User: The target is the Fe-S metabolism associated domain protein from Micavibrio aeruginosavorus.

Target sequence: MSETTLDDLIGSFSLFDDWEDKYRYIIDLGRRVPVMDPALKVDEHFVKGCTSKVWMIAGWRDGRFHFEADSDAQIIRGLIYILMLAYEGKDRAGVESVDIQQIFSDLELDQHLSPNRRNGFFAMVEKIMALARLGDA

Starting binder: QSRLSARERLREFIRKKFFERLEELFARVRANGGPGSPDSNQVDETFDALAAFLEGENDEAALRFLNQ

The two are predicted to dock like this:
Amino acid sequence: MSETTLDDLIGSFSLFDDWEDKYRYIIDLGRRVPVMDPALKVDEHFVKGCTSKVWMIAGWRDGRFHFEADSDAQIIRGLIYILMLAYEGKDRAGVESVDIQQIFSDLELDQHLSPNRRNGFFAMVEKIMALARLGDA
Amino acid sequence: QSRLSARERLREFIRKKFFERLEELFARVRANGGPGSPDSNQVDETFDALAAFLEGENDEAALRFLNQ
């Protein structure tokens, strides 16, 4: 779906010398996230463990994992975009092989996120993995 | 860029103030913050205000936030 690869994103992110530019880049990535249909922004789709409102739905289609997510916080939308590059369109082996800890480290996110946002990121990852297990294709 | 407009200079000043505030807040978070702490929540509120500032045209709202 996206023309940008995760490797391209990691490469682009590494070109910024300071965290101000890195934060601005994450916010700008959030602009690439499609707005979720408002009818889907219901409590049953909340991601628990996030201090901002985050909605997520997902499922399997033709053996490929697809998810949609949205948030009322722009930095979270940027994190959602990163997760889209990591997980969207993968087969089951692909989803299971995503090394999210390595991606988090490669993007230096531990230095650029508040404790709340860090926990929110991993809460979204746990929701992705839970939905991938339920939506067996 | 020697020909920045007055508004562009104001917006640069506001952006710089947001990041100065964020540096101060992160220092406090490192000292005694954690998930759900007042300082962690303040970081999030400051980033939300910065994001709104970067998307919008309301420089006065950003200045009011920063004066709190």

Model: All structures and binding effects here are computed predictions, not measurements.

User: Is the binder mutant p.Glu23Trp + p.Gly36Pro a predicted upgrade or downgrade?

Model: A downgrade, with no reliable pose. Glu23 in helix 1 lay against target Trp19, and the backbone of loop residue Gly36 hydrogen-bonded to target Asn116. Proline may distort that loop, though either change could be responsible.

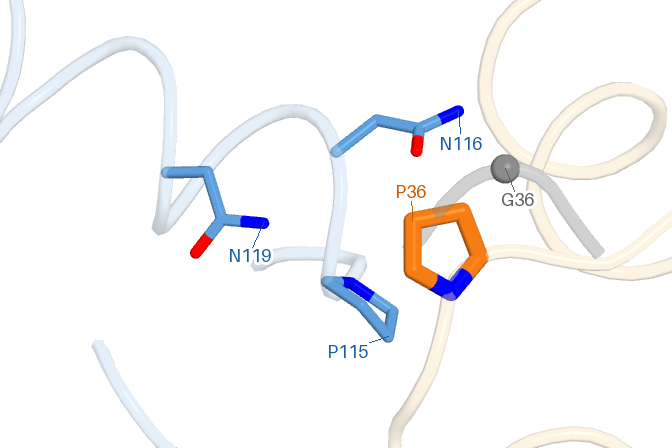
p.Gly36Pro near target Pro115, Asn116 and Asn119, with the old residue gray, the new orange and the target blue. In every panel, a dashed line is a polar contact in that particular model; the description keeps to bonds found in a majority of the models.

User: Would p.Arg15Pro + p.Pro35His be expected to bind less well than the start?

Model: Yes, less well, and its placement is uncertain. Arg15 formed a salt bridge with target Glu20, while Pro35 rested on target Pro115 and Asn119. Proline at 15 removes the charge and may disrupt helix 1.

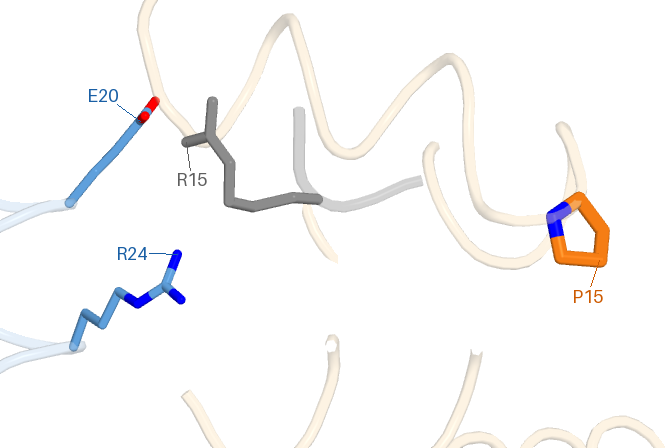
p.Arg15Pro laid onto the earlier pose, near target Glu20 and Arg24.

User: With p.Phe19Lys + p.Asp44Leu, which way does predicted binding move?

Model: Sharply downward, without a dependable pose. Phe19 covered target Trp19, Glu20 and Tyr23. Asp44 in helix 2 hydrogen-bonded to target Ser114 and Asn116 and paired with Arg117. The mutant puts charge on an aromatic patch and a nonpolar group among polar partners, both plausibly costly.

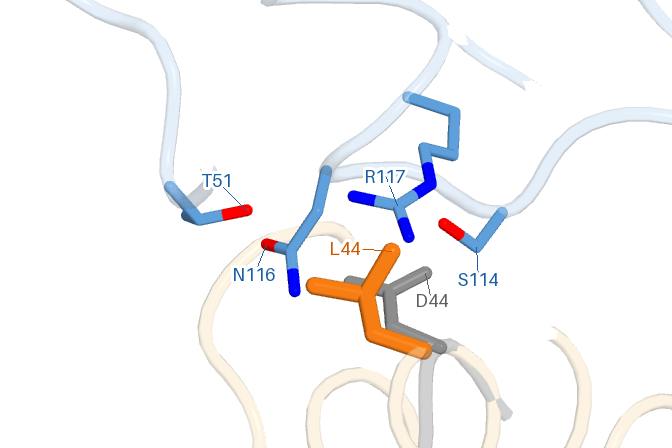
p.Asp44Leu laid onto the earlier pose, near target Ser114, Asn116 and Arg117.

User: Weaker or stronger in the model: p.Phe26Leu + p.Glu55Lys?

Model: Neither, so the start stays. Phe26 in helix 1 spanned target Trp19, Tyr23 and residues 112–114; leucine keeps only Trp19. Lys55 in helix 2 loses the salt bridge to target Arg31. Binder Leu50 now meets target Tyr23, perhaps compensating.

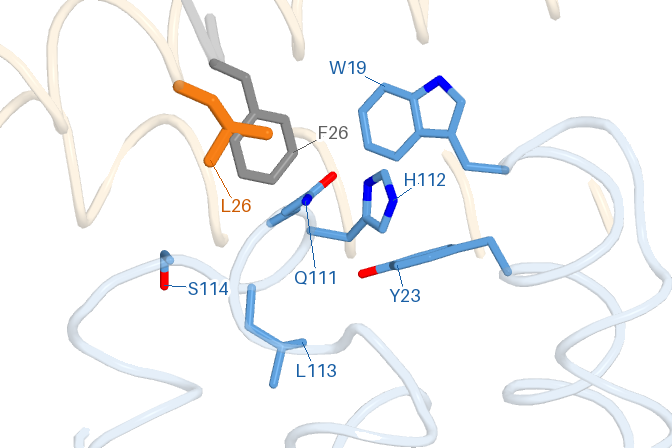
p.Phe26Leu near target Trp19, Tyr23 and His112.

User: Is p.Phe26His + p.Ser40Gln a predicted upgrade or downgrade?

Model: A large downgrade, with no trustworthy pose. Histidine makes the ring at 26 more polar, and glutamine may crowd the spot where Ser40 grazed target residues 114–116. Their effects cannot be separated.

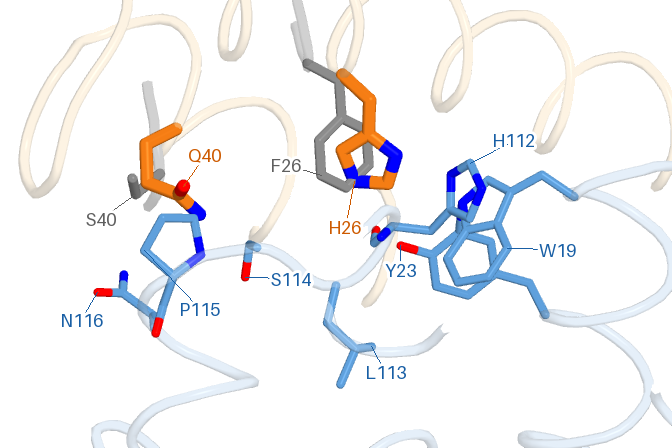
p.Phe26His + p.Ser40Gln near target Trp19, Tyr23 and residues 112–116.

User: Would p.Val29Glu + p.Glu55Thr be expected to bind less well?

Model: Yes, and the model cannot place it reliably. Val29 in helix 1 sat on target Pro115, a nonpolar ring that probably suits glutamate poorly. Threonine also gives up Glu55's charge pairing with target Arg31.

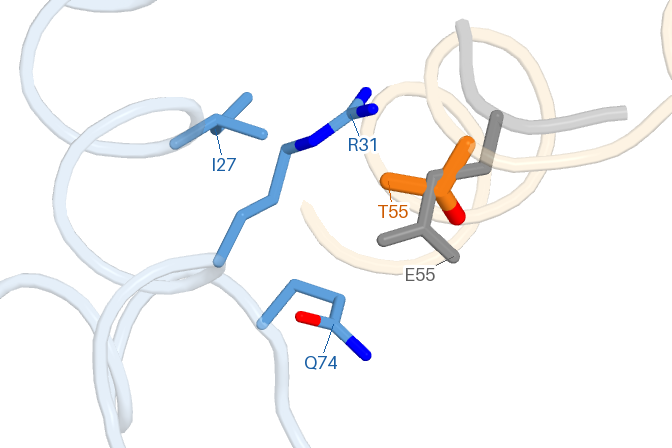
p.Glu55Thr near target Ile27, Arg31 and Gln74.

User: Suppose the binder acquires p.Ser40Glu + p.Phe47Leu. Where does predicted binding go?

Model: Downward, most likely, with the pose unresolved. Phe47 in helix 2 leaned on target Tyr23. Leucine may fit there less well, or glutamate may be too large beside target Pro115.

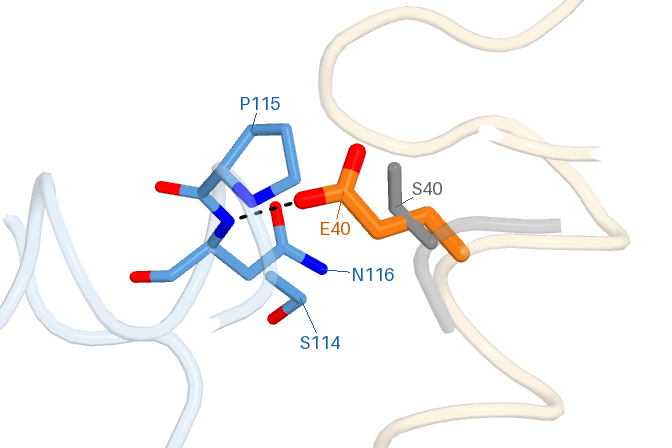
p.Ser40Glu near target Ser114, Pro115 and Asn116.

User: Weaker or stronger in the model: p.Arg15Asn + p.Glu23Phe?

Model: Much weaker, with no convincing pose. Asparagine cannot keep the salt bridge to target Glu20 and is a poor helix former. Phenylalanine adds bulk beside target Trp19, as tryptophan did earlier, so crowding is possible.

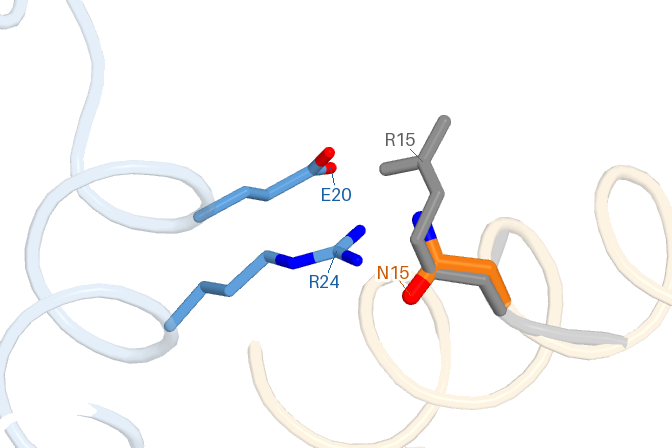
p.Arg15Asn laid onto the earlier pose, near target Glu20 and Arg24.

User: Is p.Pro35Ala + p.Phe47Asp a predicted upgrade or downgrade?

Model: A large upgrade, and both changes carry forward. Where Phe47 only packed against target Tyr23, aspartate also hydrogen-bonds to it, touches Ile75 and forms a salt bridge with Arg117. Binder Asp44 adds a backbone hydrogen bond with that arginine. Ala35 keeps target Pro115 but loses Asn119. The richer polar network is the likely explanation.

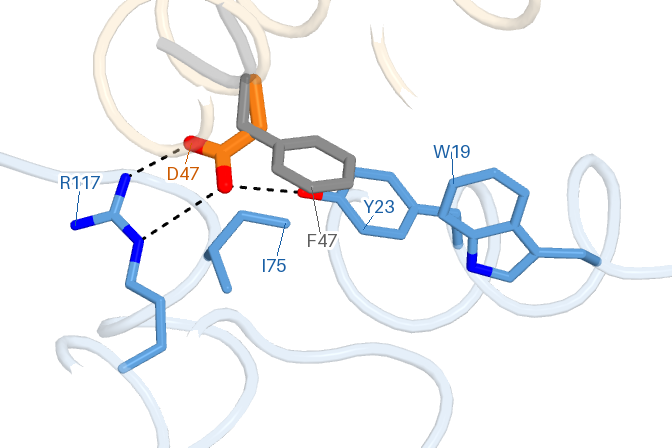
p.Phe47Asp near target Tyr23, Ile75 and Arg117.

User: Would p.Glu23Ser + p.Ser40Ala be expected to bind less well than this best design so far?

Model: No, better, and both are kept. Ser23 only brushes target Trp19, and Ala40 gives up a hydrogen bond that Ser40 had come to make with target Asn116. The contacts do not explain the gain, though alanine may steady helix 2.

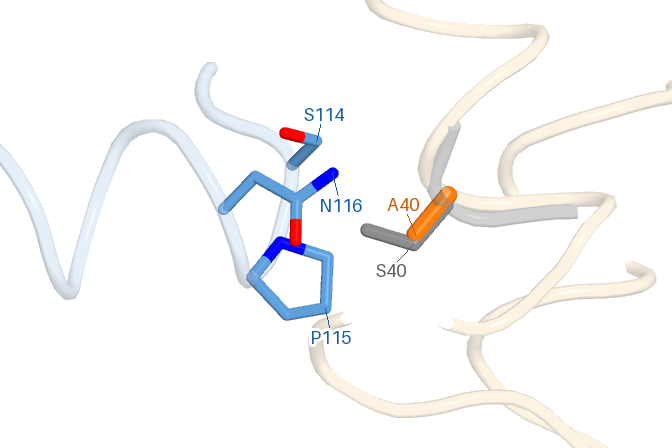
p.Ser40Ala near target Ser114, Pro115 and Asn116.

User: Adding p.Asn41Gln + p.Leu50Ile, which way does predicted binding move?

Model: Downward. In helix 2, Gln41 loses asparagine's hydrogen bond to target Asn116. Leu50 lay on target Tyr23 and Ile27, whereas isoleucine only skims Ile27. Both changes preserve the chemistry, suggesting that length and branching matter here.

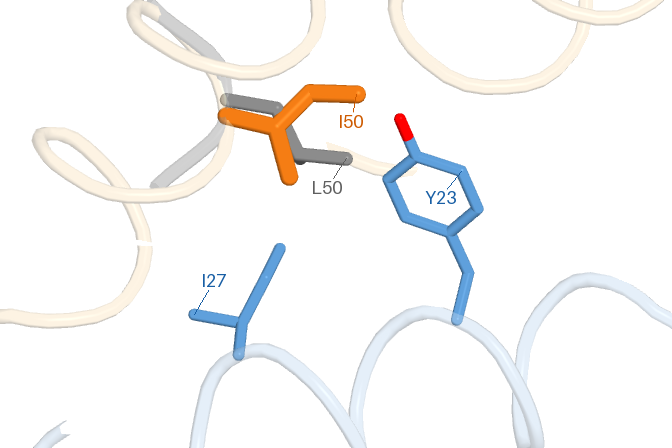
p.Leu50Ile near target Tyr23 and Ile27.

User: Weaker or stronger in the model: p.Asp44Trp + p.Glu55Ile?

Model: Far weaker, with no reliable placement. Glu55 now merely rested on target Arg31, but Asp44 tied together target Ser114, Asn116 and Arg117. Tryptophan cannot reproduce that network, making it the likelier cause.

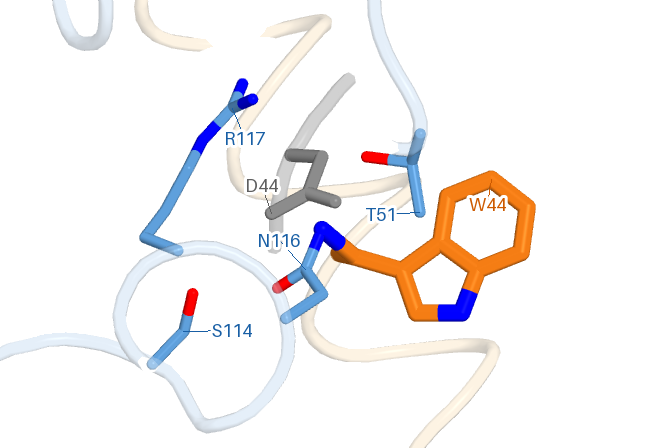
p.Asp44Trp near target Ser114, Asn116 and Arg117.

User: Is p.Phe26His + p.Glu55Leu a predicted upgrade or downgrade?

Model: Neither; a sideways move that is not kept. His26 trades target Trp19, Tyr23 and Leu113 for His112, while Leu55 reaches target Ile27 and Gln74 as well as Arg31. Gains at one site may offset losses at the other.

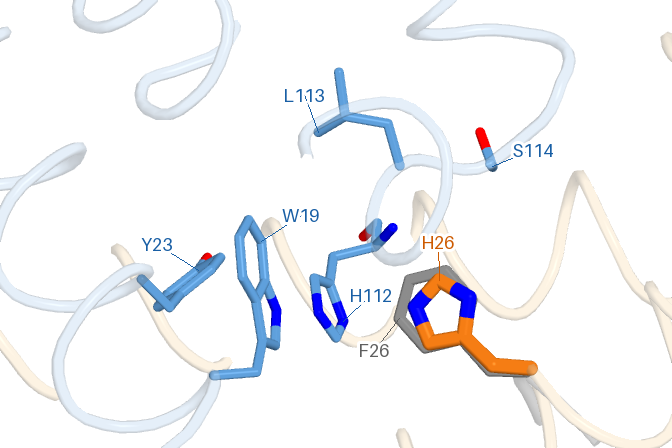
p.Phe26His near target Trp19, Tyr23, His112 and Leu113.

User: Would p.Leu22Thr + p.Gly34Met be expected to bind less well?

Model: Yes, much less well. Leu22 in helix 1 touched target Tyr23; threonine makes no lasting contact, and binder Phe26 slips off target Trp19 and Tyr23. In the loop, Met34 only grazes target Pro115, as glycine did. Leu22 may support the aromatic cluster, though losing glycine's flexibility could also matter.

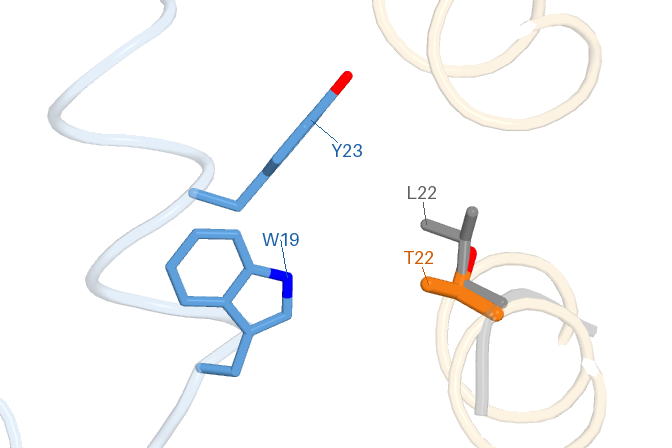
p.Leu22Thr near target Trp19 and Tyr23.

User: With p.Gly34Phe + p.Ala35Lys, where does predicted binding go?

Model: Downward, most likely. Phe34 hardly meets target Pro115, and Lys35 leaves that ring for target Asn119. Binder Ala51 also loses target Ile27. Extra bulk in this loop seems to buy little.

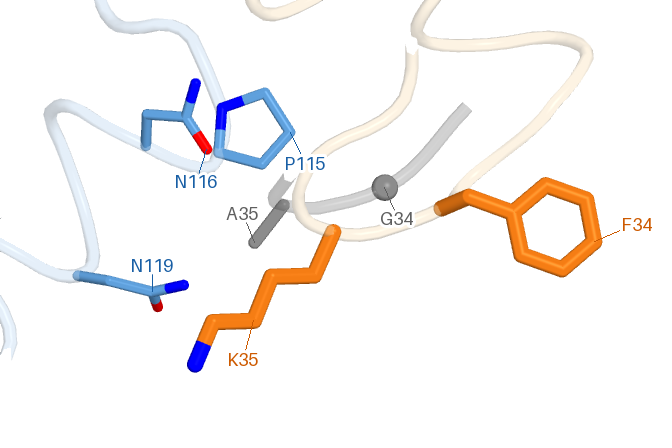
p.Gly34Phe + p.Ala35Lys near target Pro115, Asn116 and Asn119.

User: Weaker or stronger in the model: p.Phe26Leu + p.Ala35Gly?

Model: Weaker. Leu26 exchanges target Trp19, Tyr23 and Leu113 for His112, and Gly35 lacks the methyl group that sat on target Pro115. Leucine was tolerated earlier, so the loop change or the different background may matter.

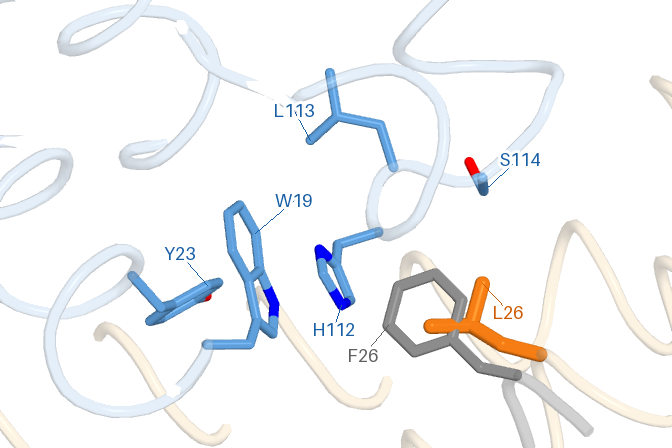
p.Phe26Leu near target Trp19, Tyr23 and His112.

User: Is p.Ala35Pro + p.Asn58Asp a predicted upgrade or downgrade?

Model: Neither, and it is not kept. Proline rests on target Pro115 as alanine did, and loop position 58 makes no steady contact either way. Restoring proline with no evident cost suggests that Asp47 drove the earlier large gain.

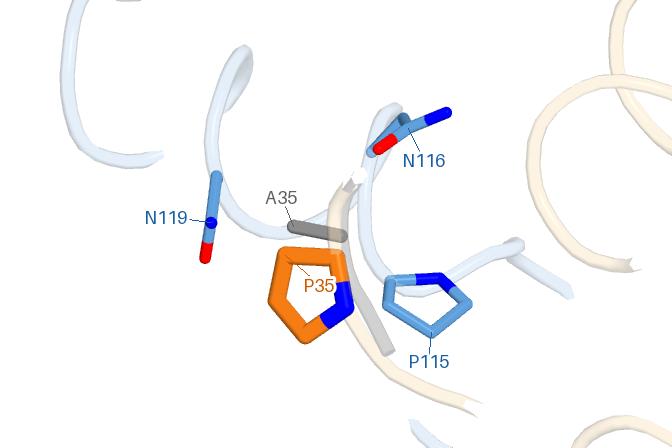
p.Ala35Pro near target Pro115, Asn116 and Asn119.

User: Would p.Arg15Gln + p.Glu55His be expected to bind less well?

Model: No, better, and both are kept. Gln15 gives up the salt bridge to target Glu20 but stays against Arg24, presumably relieved of like-charge repulsion. His55 extends from target Arg31 to Ile27 and Gln74, and binder Phe26 gains target His112. Either change could account for the improvement.

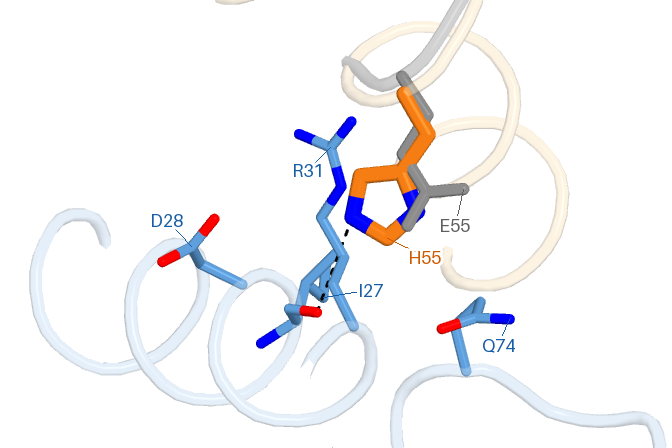
p.Glu55His near target Ile27, Arg31 and Gln74.

User: Which design is best overall?

Model: The one with p.Arg15Gln + p.Glu23Ser + p.Pro35Ala + p.Ser40Ala + p.Phe47Asp + p.Glu55His. It has a confidently modelled interface and is predicted to bind far better than the start.

Final binder: QSRLSARERLREFIQKKFFERLSELFARVRANGGAGSPDANQVDETDDALAAFLHGENDEAALRFLNQ

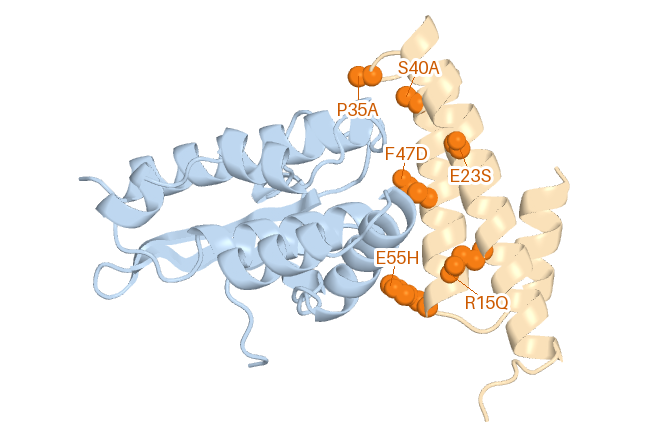
The final complex, with the target pale blue, the binder pale orange and changed side chains as orange spheres.

User: What does this target want from a binder?

Model: The predictions favor acidic side chains at binder positions 44, 47 and 48 around target Arg117, with Asp47 also bonding to Tyr23, and Asn41 and the Gly36 backbone engaging Asn116. They favor Phe19, Leu22 and Phe26 by target Trp19 and Tyr23, although 26 sometimes tolerates substitutes. Compact nonpolar residues at 29, 35 and 40 suit target Pro115, and Leu50, Ala51, Leu54 and His55 cover target Ile27. Neutral Gln15 fits beside target Arg24.

Because changes came in pairs, the cautions are inferences: avoid replacing Asp44 with a hydrophobic residue, adding charge at 19 or 29, placing large side chains at 23, 34 or 40, and introducing proline at 15 or 36.